Engineer: The target is a BON domain-containing protein from Rhizobiaceae: MVFKEGTFHGEVPEHFDGPHPALLETAVADALAAAGTIDPSDVAVTCEKGTVFLTGRVGSPEEIERAIAIAASVAGVKAVESKLSAG

The starting nanobody, numbered sequentially, is: EVQLVESGGGLVQPGRSLTLSCAASGFDFDDFSMGWYRQAPGKQRELVAAIDGDETEYADSVKGRFTISRDNAKNSIYLQMNSLRPEDTALYYCAARDRRKLAFYWGQGTQVTVSS

This is the structural model for those sequences.
Amino acid sequence: MVFKEGTFHGEVPEHFDGPHPALLETAVADALAAAGTIDPSDVAVTCEKGTVFLTGRVGSPEEIERAIAIAASVAGVKAVESKLSAG
Amino acid sequence: EVQLVESGGGLVQPGRSLTLSCAASGFDFDDFSMGWYRQAPGKQRELVAAIDGDETEYADSVKGRFTISRDNAKNSIYLQMNSLRPEDTALYYCAARDRRKLAFYWGQGTQVTVSS
């Protein structure tokens, strides 16, 4: 089955028209780890129908905002909802 | 439950105008800052204009040509695009960010093509 929709340039091939949850979860987790601006070791990523759910803990309220921004920038993400806590 | 539905895109000639609309539903409209982003072929998605309460922000490339506005009664934001250029060709996305920074939502996008 092939679905097509707009994506970020250079991140996901256009033949991905809706994210497979496991692939999107991996892409978001990789982006959080690669960014170097948050400690992702206590952050869980789950995805459903293009919505990314972030749960767990980060070191500061500023890291929550950065995690949401990083996740939102990943190709195929349609929404980010966070239940991250700081501390 | 949060939905952002864009409309108003199309094919227009250079120098013409378009108005994009984004209708929001599923939450209290006052809780979110809103904005327009665009993605041209071969480029990353970029902020075009944002509105948070009475404050607006614009990308340098659109200042003086584009105007963002909001209508709280209709739970909508708009992008008035004047003096359109071929480099404005892109898929335009409505976006909403929770004021408490707990969530971010994209619309599906509306295509704007500026071409003779």
């Amino acid at each position: 089955m092939v679905f097509k929709e707009g994506t970020f340039h250079g991140e996901v091939p256009e033949h991905f028209d809706g994210p497979h949850p496991a692939l999107l979860e991996t892409a978001v987790a990789d982006a959080l780890a690669a960014a170097g601006t948050i400690d992702p070791s206590d952050v869980a990523v789950t995805c459903e129908k293009g919505t990314v759910f972030l749960t767990g803990r980060v070191g500061s309220p500023e890291e929550i905002e950065r995690a949401i921004a990083i996740a939102a920038s990943v190709a195929g993400v349609k929404a980010v909802e966070s239940k991250l806590s700081a501390g | 439950e949060v939905q952002l539905v864009e409309s108003g895109g199309g094919l227009v000639q250079p120098g013409r105008s378009l108005t994009l609309s984004c209708a929001a539903s599923g939450f209290d409209f006052d809780d979110f800052s809103m904005g327009w982003y665009r993605q041209a072929p071969g480029k990353q998605r970029e902020l075009v204009a944002a509105i948070d309460g009475d404050e607006t922000e614009y990308a340098d490339s659109v200042k003086g040509r584009f105007t963002i506005s909001r209508d709280n009664a209709k739970n909508s934001i708009y992008l008035q695009m004047n003096s359109l250029r071929p480099e404005d060709t892109a898929l335009y996305y409505c976006a909403a960010r929770d004021r408490r920074k707990l969530a971010f939502y994209w619309g599906q996008g509306t295509q704007v093509t500026v071409s003779s």

Analyst: All structures and outcomes here are computed predictions, with no experimental check behind them.

Engineer: What does Y105→D in the binder's CDR3 do?

Analyst: It is predicted to weaken binding greatly. Y105 rests against target A79 and hydrogen bonds to target E81, while the aspartate design has no reliable pose. Losing the ring and putting a negative charge near that glutamate may both hurt. The starting design remains the template.

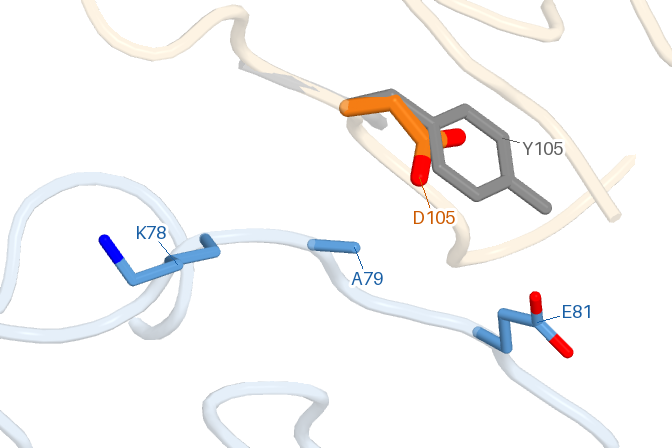
Y105→D is overlaid on the earlier pose, with the old side chain gray, the new one orange and target K78, A79 and E81 blue. Throughout, dashed lines are the polar contacts of just the one model drawn; some don't hold up in repeat predictions, and the text doesn't count them.

Engineer: And L102→Q/A103→P/F104→G/Y105→A, all in CDR3?

Analyst: Predicted binding is far weaker, and the binder cannot be placed with confidence. In the template, the backbones of L102 and F104 hydrogen bond to target strand residues S82 and V80. Proline and glycine could disrupt this pairing, and two aromatic rings disappear too, but no single cause is isolated.

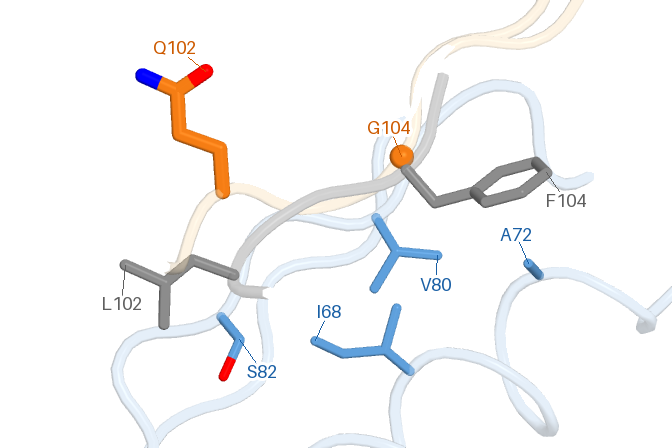
L102→Q and F104→G are overlaid on the earlier pose beside target I68, A72, V80 and S82.

Engineer: How about Y105→F?

Analyst: This is predicted to weaken binding. Phenylalanine keeps the ring but lacks the hydroxyl that can bond to target E81. With no dependable pose, it is unclear whether that bond explains the loss.

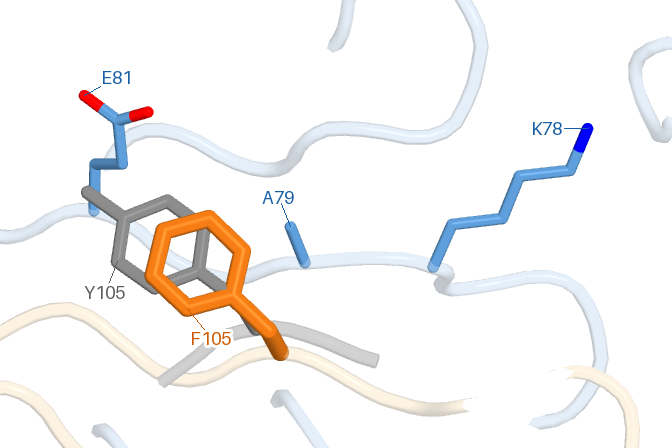
Y105→F appears with target K78, A79 and E81.

Engineer: What does L102→Q do alone?

Analyst: It is predicted to strengthen binding greatly. Glutamine keeps leucine's backbone bond to target S82, adds hydrogen bonds to S82 and the backbone of target L84, and packs against target I64 and S82. Its amide probably satisfies polar groups that leucine's side chain cannot. Although binder A103 loses its packing on target E81, this design becomes the template.

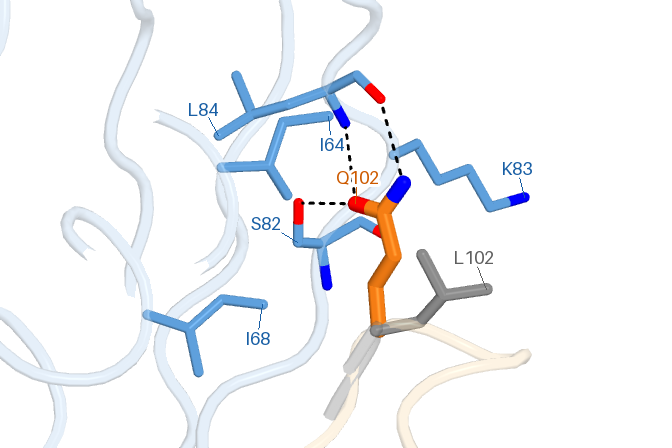
L102→Q is shown among target I64, I68, S82, K83 and L84.

Engineer: What about R97→G/R99→K/A103→F/Y105→R in CDR3?

Analyst: Predicted binding is about unchanged, so the template stays. The pose shifts, and the salt bridge to target E65 passes from binder R97 to K99. The new F103 lies against target E81, while R105 keeps the contact with target A79 but loses tyrosine's hydrogen bond. Gains and losses may cancel.

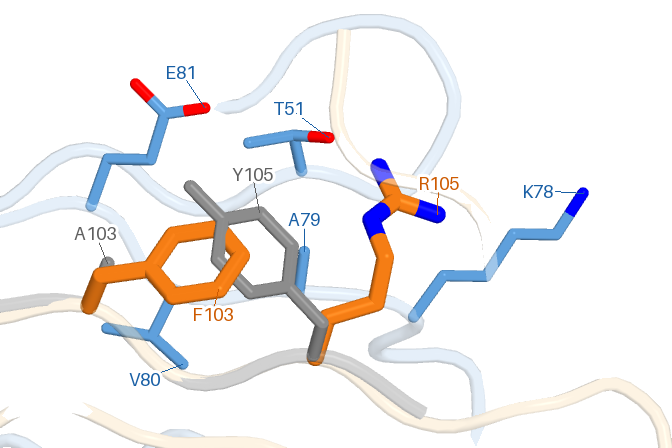
Y105→R and A103→F appear with target T51 and K78 through E81.

Engineer: And R97→Y?

Analyst: Binding is predicted to strengthen greatly, making this the new template. Arginine's salt bridge to target E65 gives way to tyrosine packing against target V2, F3 and the helix residues E65 and I68. The ring plausibly suits this largely nonpolar patch. As the pose shifts, binder R99 takes over the salt bridge. Binder Y105 loses its hydrogen bond to target E81, so that bond appears dispensable here.

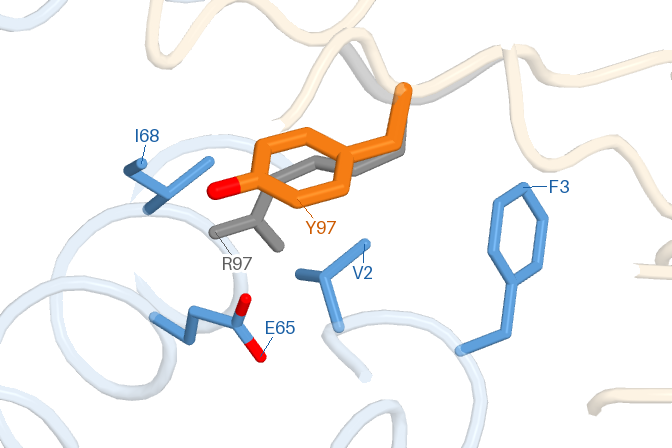
R97→Y is shown with the old binder laid onto the new pose, beside target V2, F3, E65 and I68.

Engineer: How does D52→I/A95→V/R99→M/Y105→R, spanning CDR2 and CDR3, fare?

Analyst: It is predicted to weaken binding sharply. In a shifted pose, binder positions 52, 95 and 105 lose their packing on target M1, F3 and A79, respectively. Uncharged M99 cannot keep the salt bridge to target E65. Any of these losses could contribute.

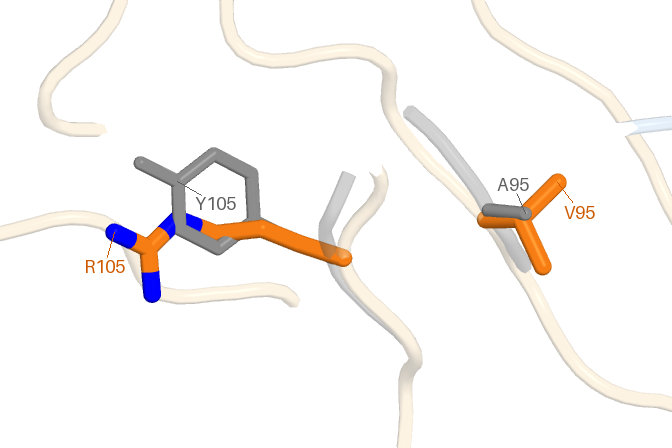
Y105→R and A95→V are shown with the old binder laid onto the new pose and no target residue close enough to draw.

Engineer: What about S33→D in CDR1?

Analyst: Predicted binding holds level. Aspartate packs against target F3, which serine only grazes. Binder Y105 regains its bond to target E81, but binder R99 loses its salt bridge, possibly an even trade. The template is unchanged.

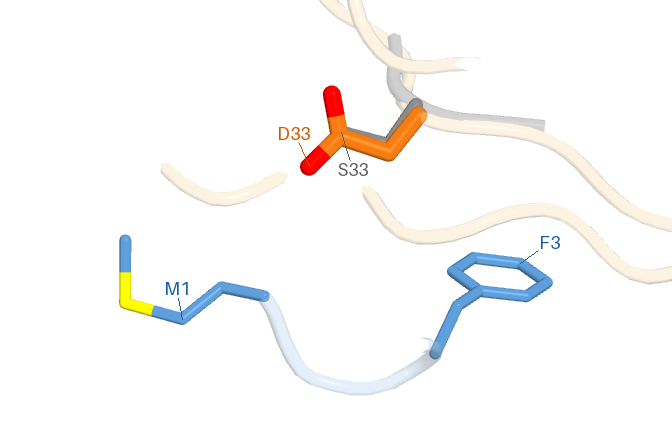
S33→D appears beside target M1 and F3.

Engineer: And D31→E in the same loop?

Analyst: No real change in binding is predicted, and it is not kept. Neither acid makes lasting contact with the target, so the extra length probably has nothing to engage.

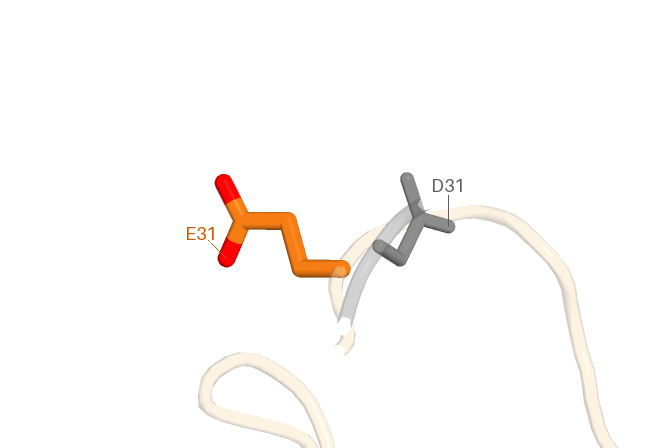
D31→E is shown with no target residue near enough to draw.

Engineer: What comes of M34→I/G35→K/A103→F/F104→D, across CDR1 and CDR3?

Analyst: A large weakening of binding is predicted, with no reliable pose. In the template, positions 34, 35 and 103 only brush the target, whereas F104 packs against target V2 and A72. A charge in that nonpolar spot is a plausible cause, though the other substitutions may share the blame.

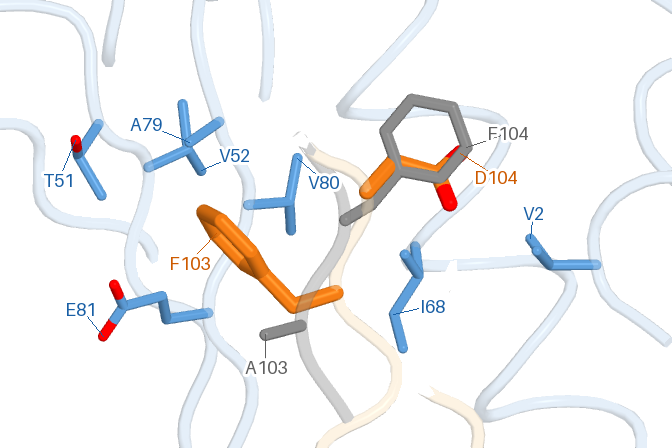
F104→D and A103→F are overlaid on the earlier pose, with target residues including V2, I68, V80 and E81.

Engineer: How about S33→T/M34→Y/A50→S/Y105→N, touching all three CDRs?

Analyst: That design is predicted to weaken binding. Binder A50's packing on target F3 disappears, as do the faint contacts from positions 33 and 34. N105 only skims target K78 and A79, where tyrosine sat against A79. Reduced nonpolar contact at either site could be responsible.

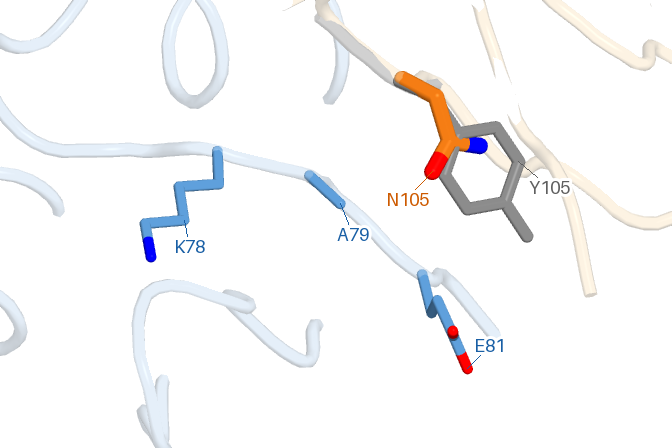
Y105→N appears with target K78, A79 and E81.

Engineer: And M34→Y by itself?

Analyst: Predicted binding stays about the same, as does the template. Tyrosine, like methionine, hardly reaches target F3, although binder Y105 recovers its bond to target E81. This suggests M34→Y alone does not account for the previous loss.

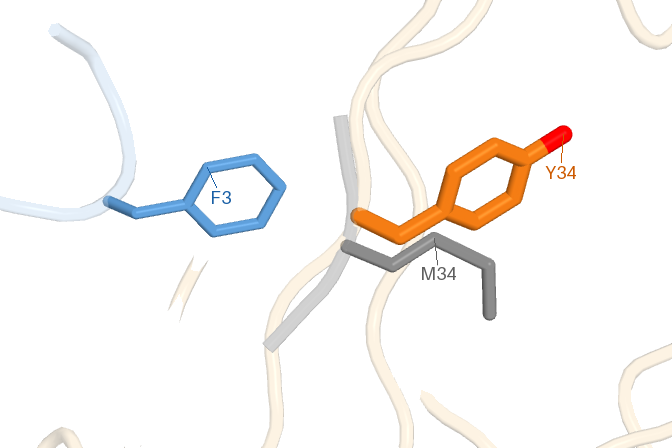
M34→Y is shown beside target F3.

Engineer: What does D52→Y in CDR2 do?

Analyst: It leaves predicted binding much as it is and is not adopted. Aspartate's contact with target M1 is lost, while binder Y105 again bonds to target E81. Either these offset each other or neither matters much.

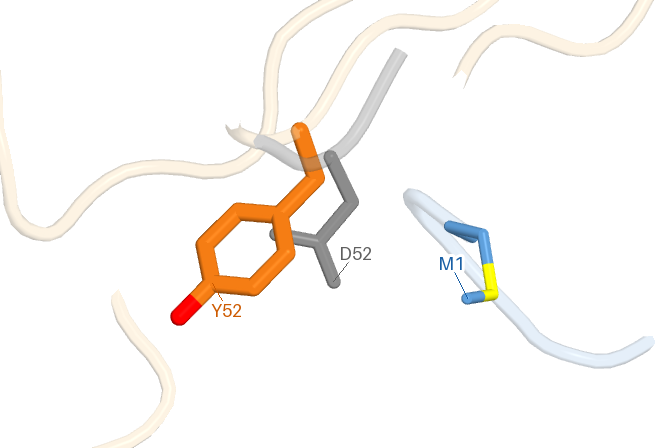
D52→Y appears with target M1.

Engineer: What about S33→Y?

Analyst: Binding is predicted to be essentially unchanged, so the template stands. The ring lies against target M1 and F3, where serine has only a glancing contact with F3. The contacts do not explain why the added packing brings no gain.

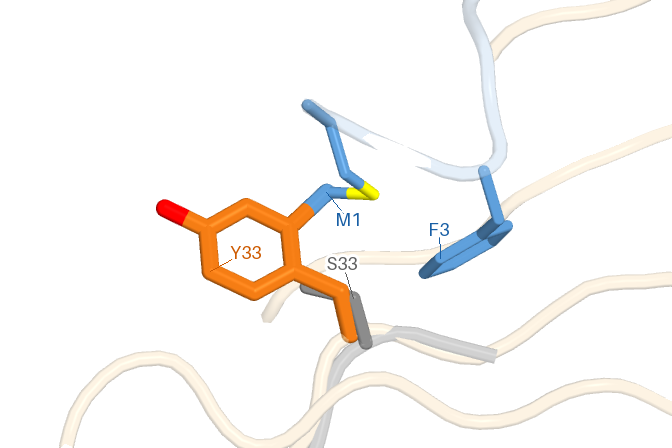
S33→Y is shown with target M1 and F3.

Engineer: And S33→D/E55→R/D98→S/A103→L, spread over the three CDRs?

Analyst: Together they are predicted to strengthen binding, and all four enter the template. L103 packs against target E81, which alanine scarcely reaches, while binder D33, R55 and S98 make no steady contact. Binder R99 gains packing on target E65 as binder Y97 loses it, and binder Q102 now meets target I68. Leucine's reach may help, as might a less negative binder facing an acidic target, but neither is tested separately.

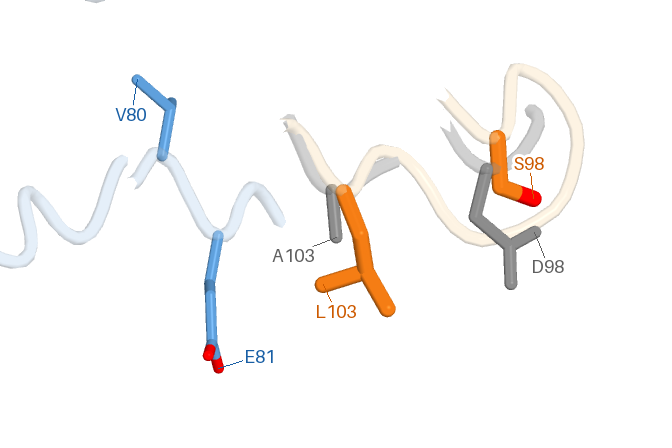
A103→L and D98→S appear with target V80 and E81.

Engineer: How does F104→W in CDR3 fare?

Analyst: Predicted binding weakens greatly. Phenylalanine sits against target A72 while its backbone bonds to target V80, and the tryptophan design has no trustworthy pose. The larger ring may not fit between the target's helix and strand.

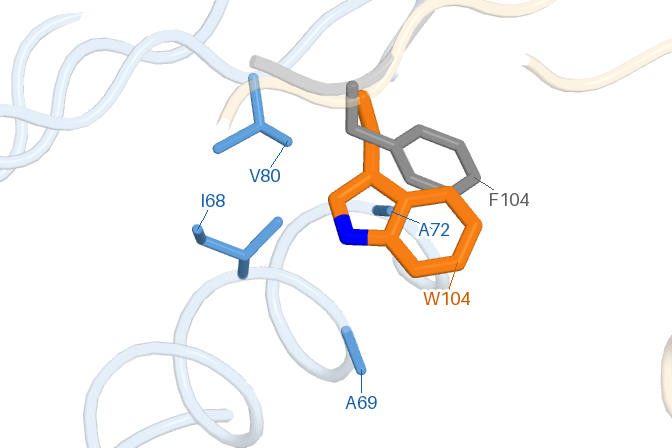
F104→W is overlaid on the earlier pose beside target I68, A69, A72 and V80.

Engineer: What about D54→V in CDR2?

Analyst: It makes no appreciable difference to predicted binding and is not kept. Neither residue holds a contact with the target, which probably explains the indifference.

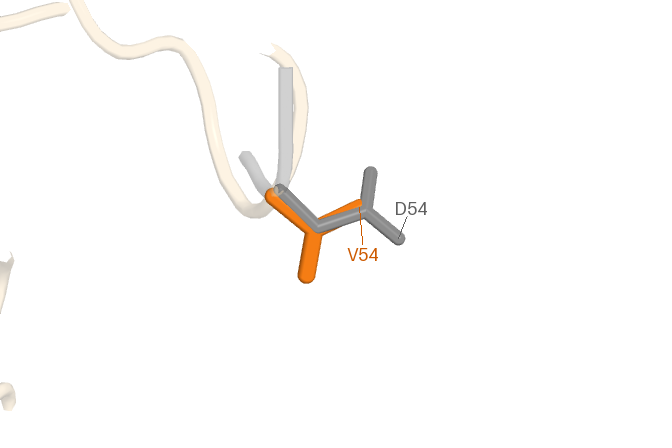
D54→V is shown with no target residue within drawing range.

Engineer: Which design is best overall?

Analyst: The one carrying S33→D/E55→R/R97→Y/D98→S/L102→Q/A103→L. It has a confidently modelled interface and is predicted to bind far more strongly than the start: EVQLVESGGGLVQPGRSLTLSCAASGFDFDDFDMGWYRQAPGKQRELVAAIDGDRTEYADSVKGRFTISRDNAKNSIYLQMNSLRPEDTALYYCAAYSRRKQLFYWGQGTQVTVSS

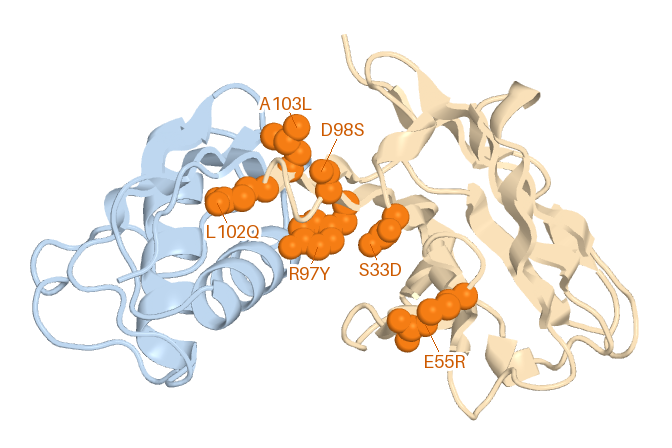
The final complex shows the target in pale blue and the binder in pale orange, with side chains that differ from the start as orange spheres.

Engineer: What does this target want from a binder?

Analyst: The predictions favor CDR3 and the adjoining framework running along the target's strand, with binder Q102, F104 and W106 making backbone bonds to target S82, V80 and K78. They favor glutamine at 102 for extra hydrogen bonds, phenylalanine at 104 against target A72, and tyrosine at 105 against target A79. Leucine at 103 fits against target E81, though its benefit is seen only in combination. Along the helix, they favor tyrosine at 97 on target I68 and a positive side chain at 99 for target E65.

They disfavor tryptophan at 104, aspartate or phenylalanine at 105, and combinations that strip the ring from 104. Single substitutions tried in CDR1 and CDR2 change predicted binding little, even when they add packing on the target's N-terminus.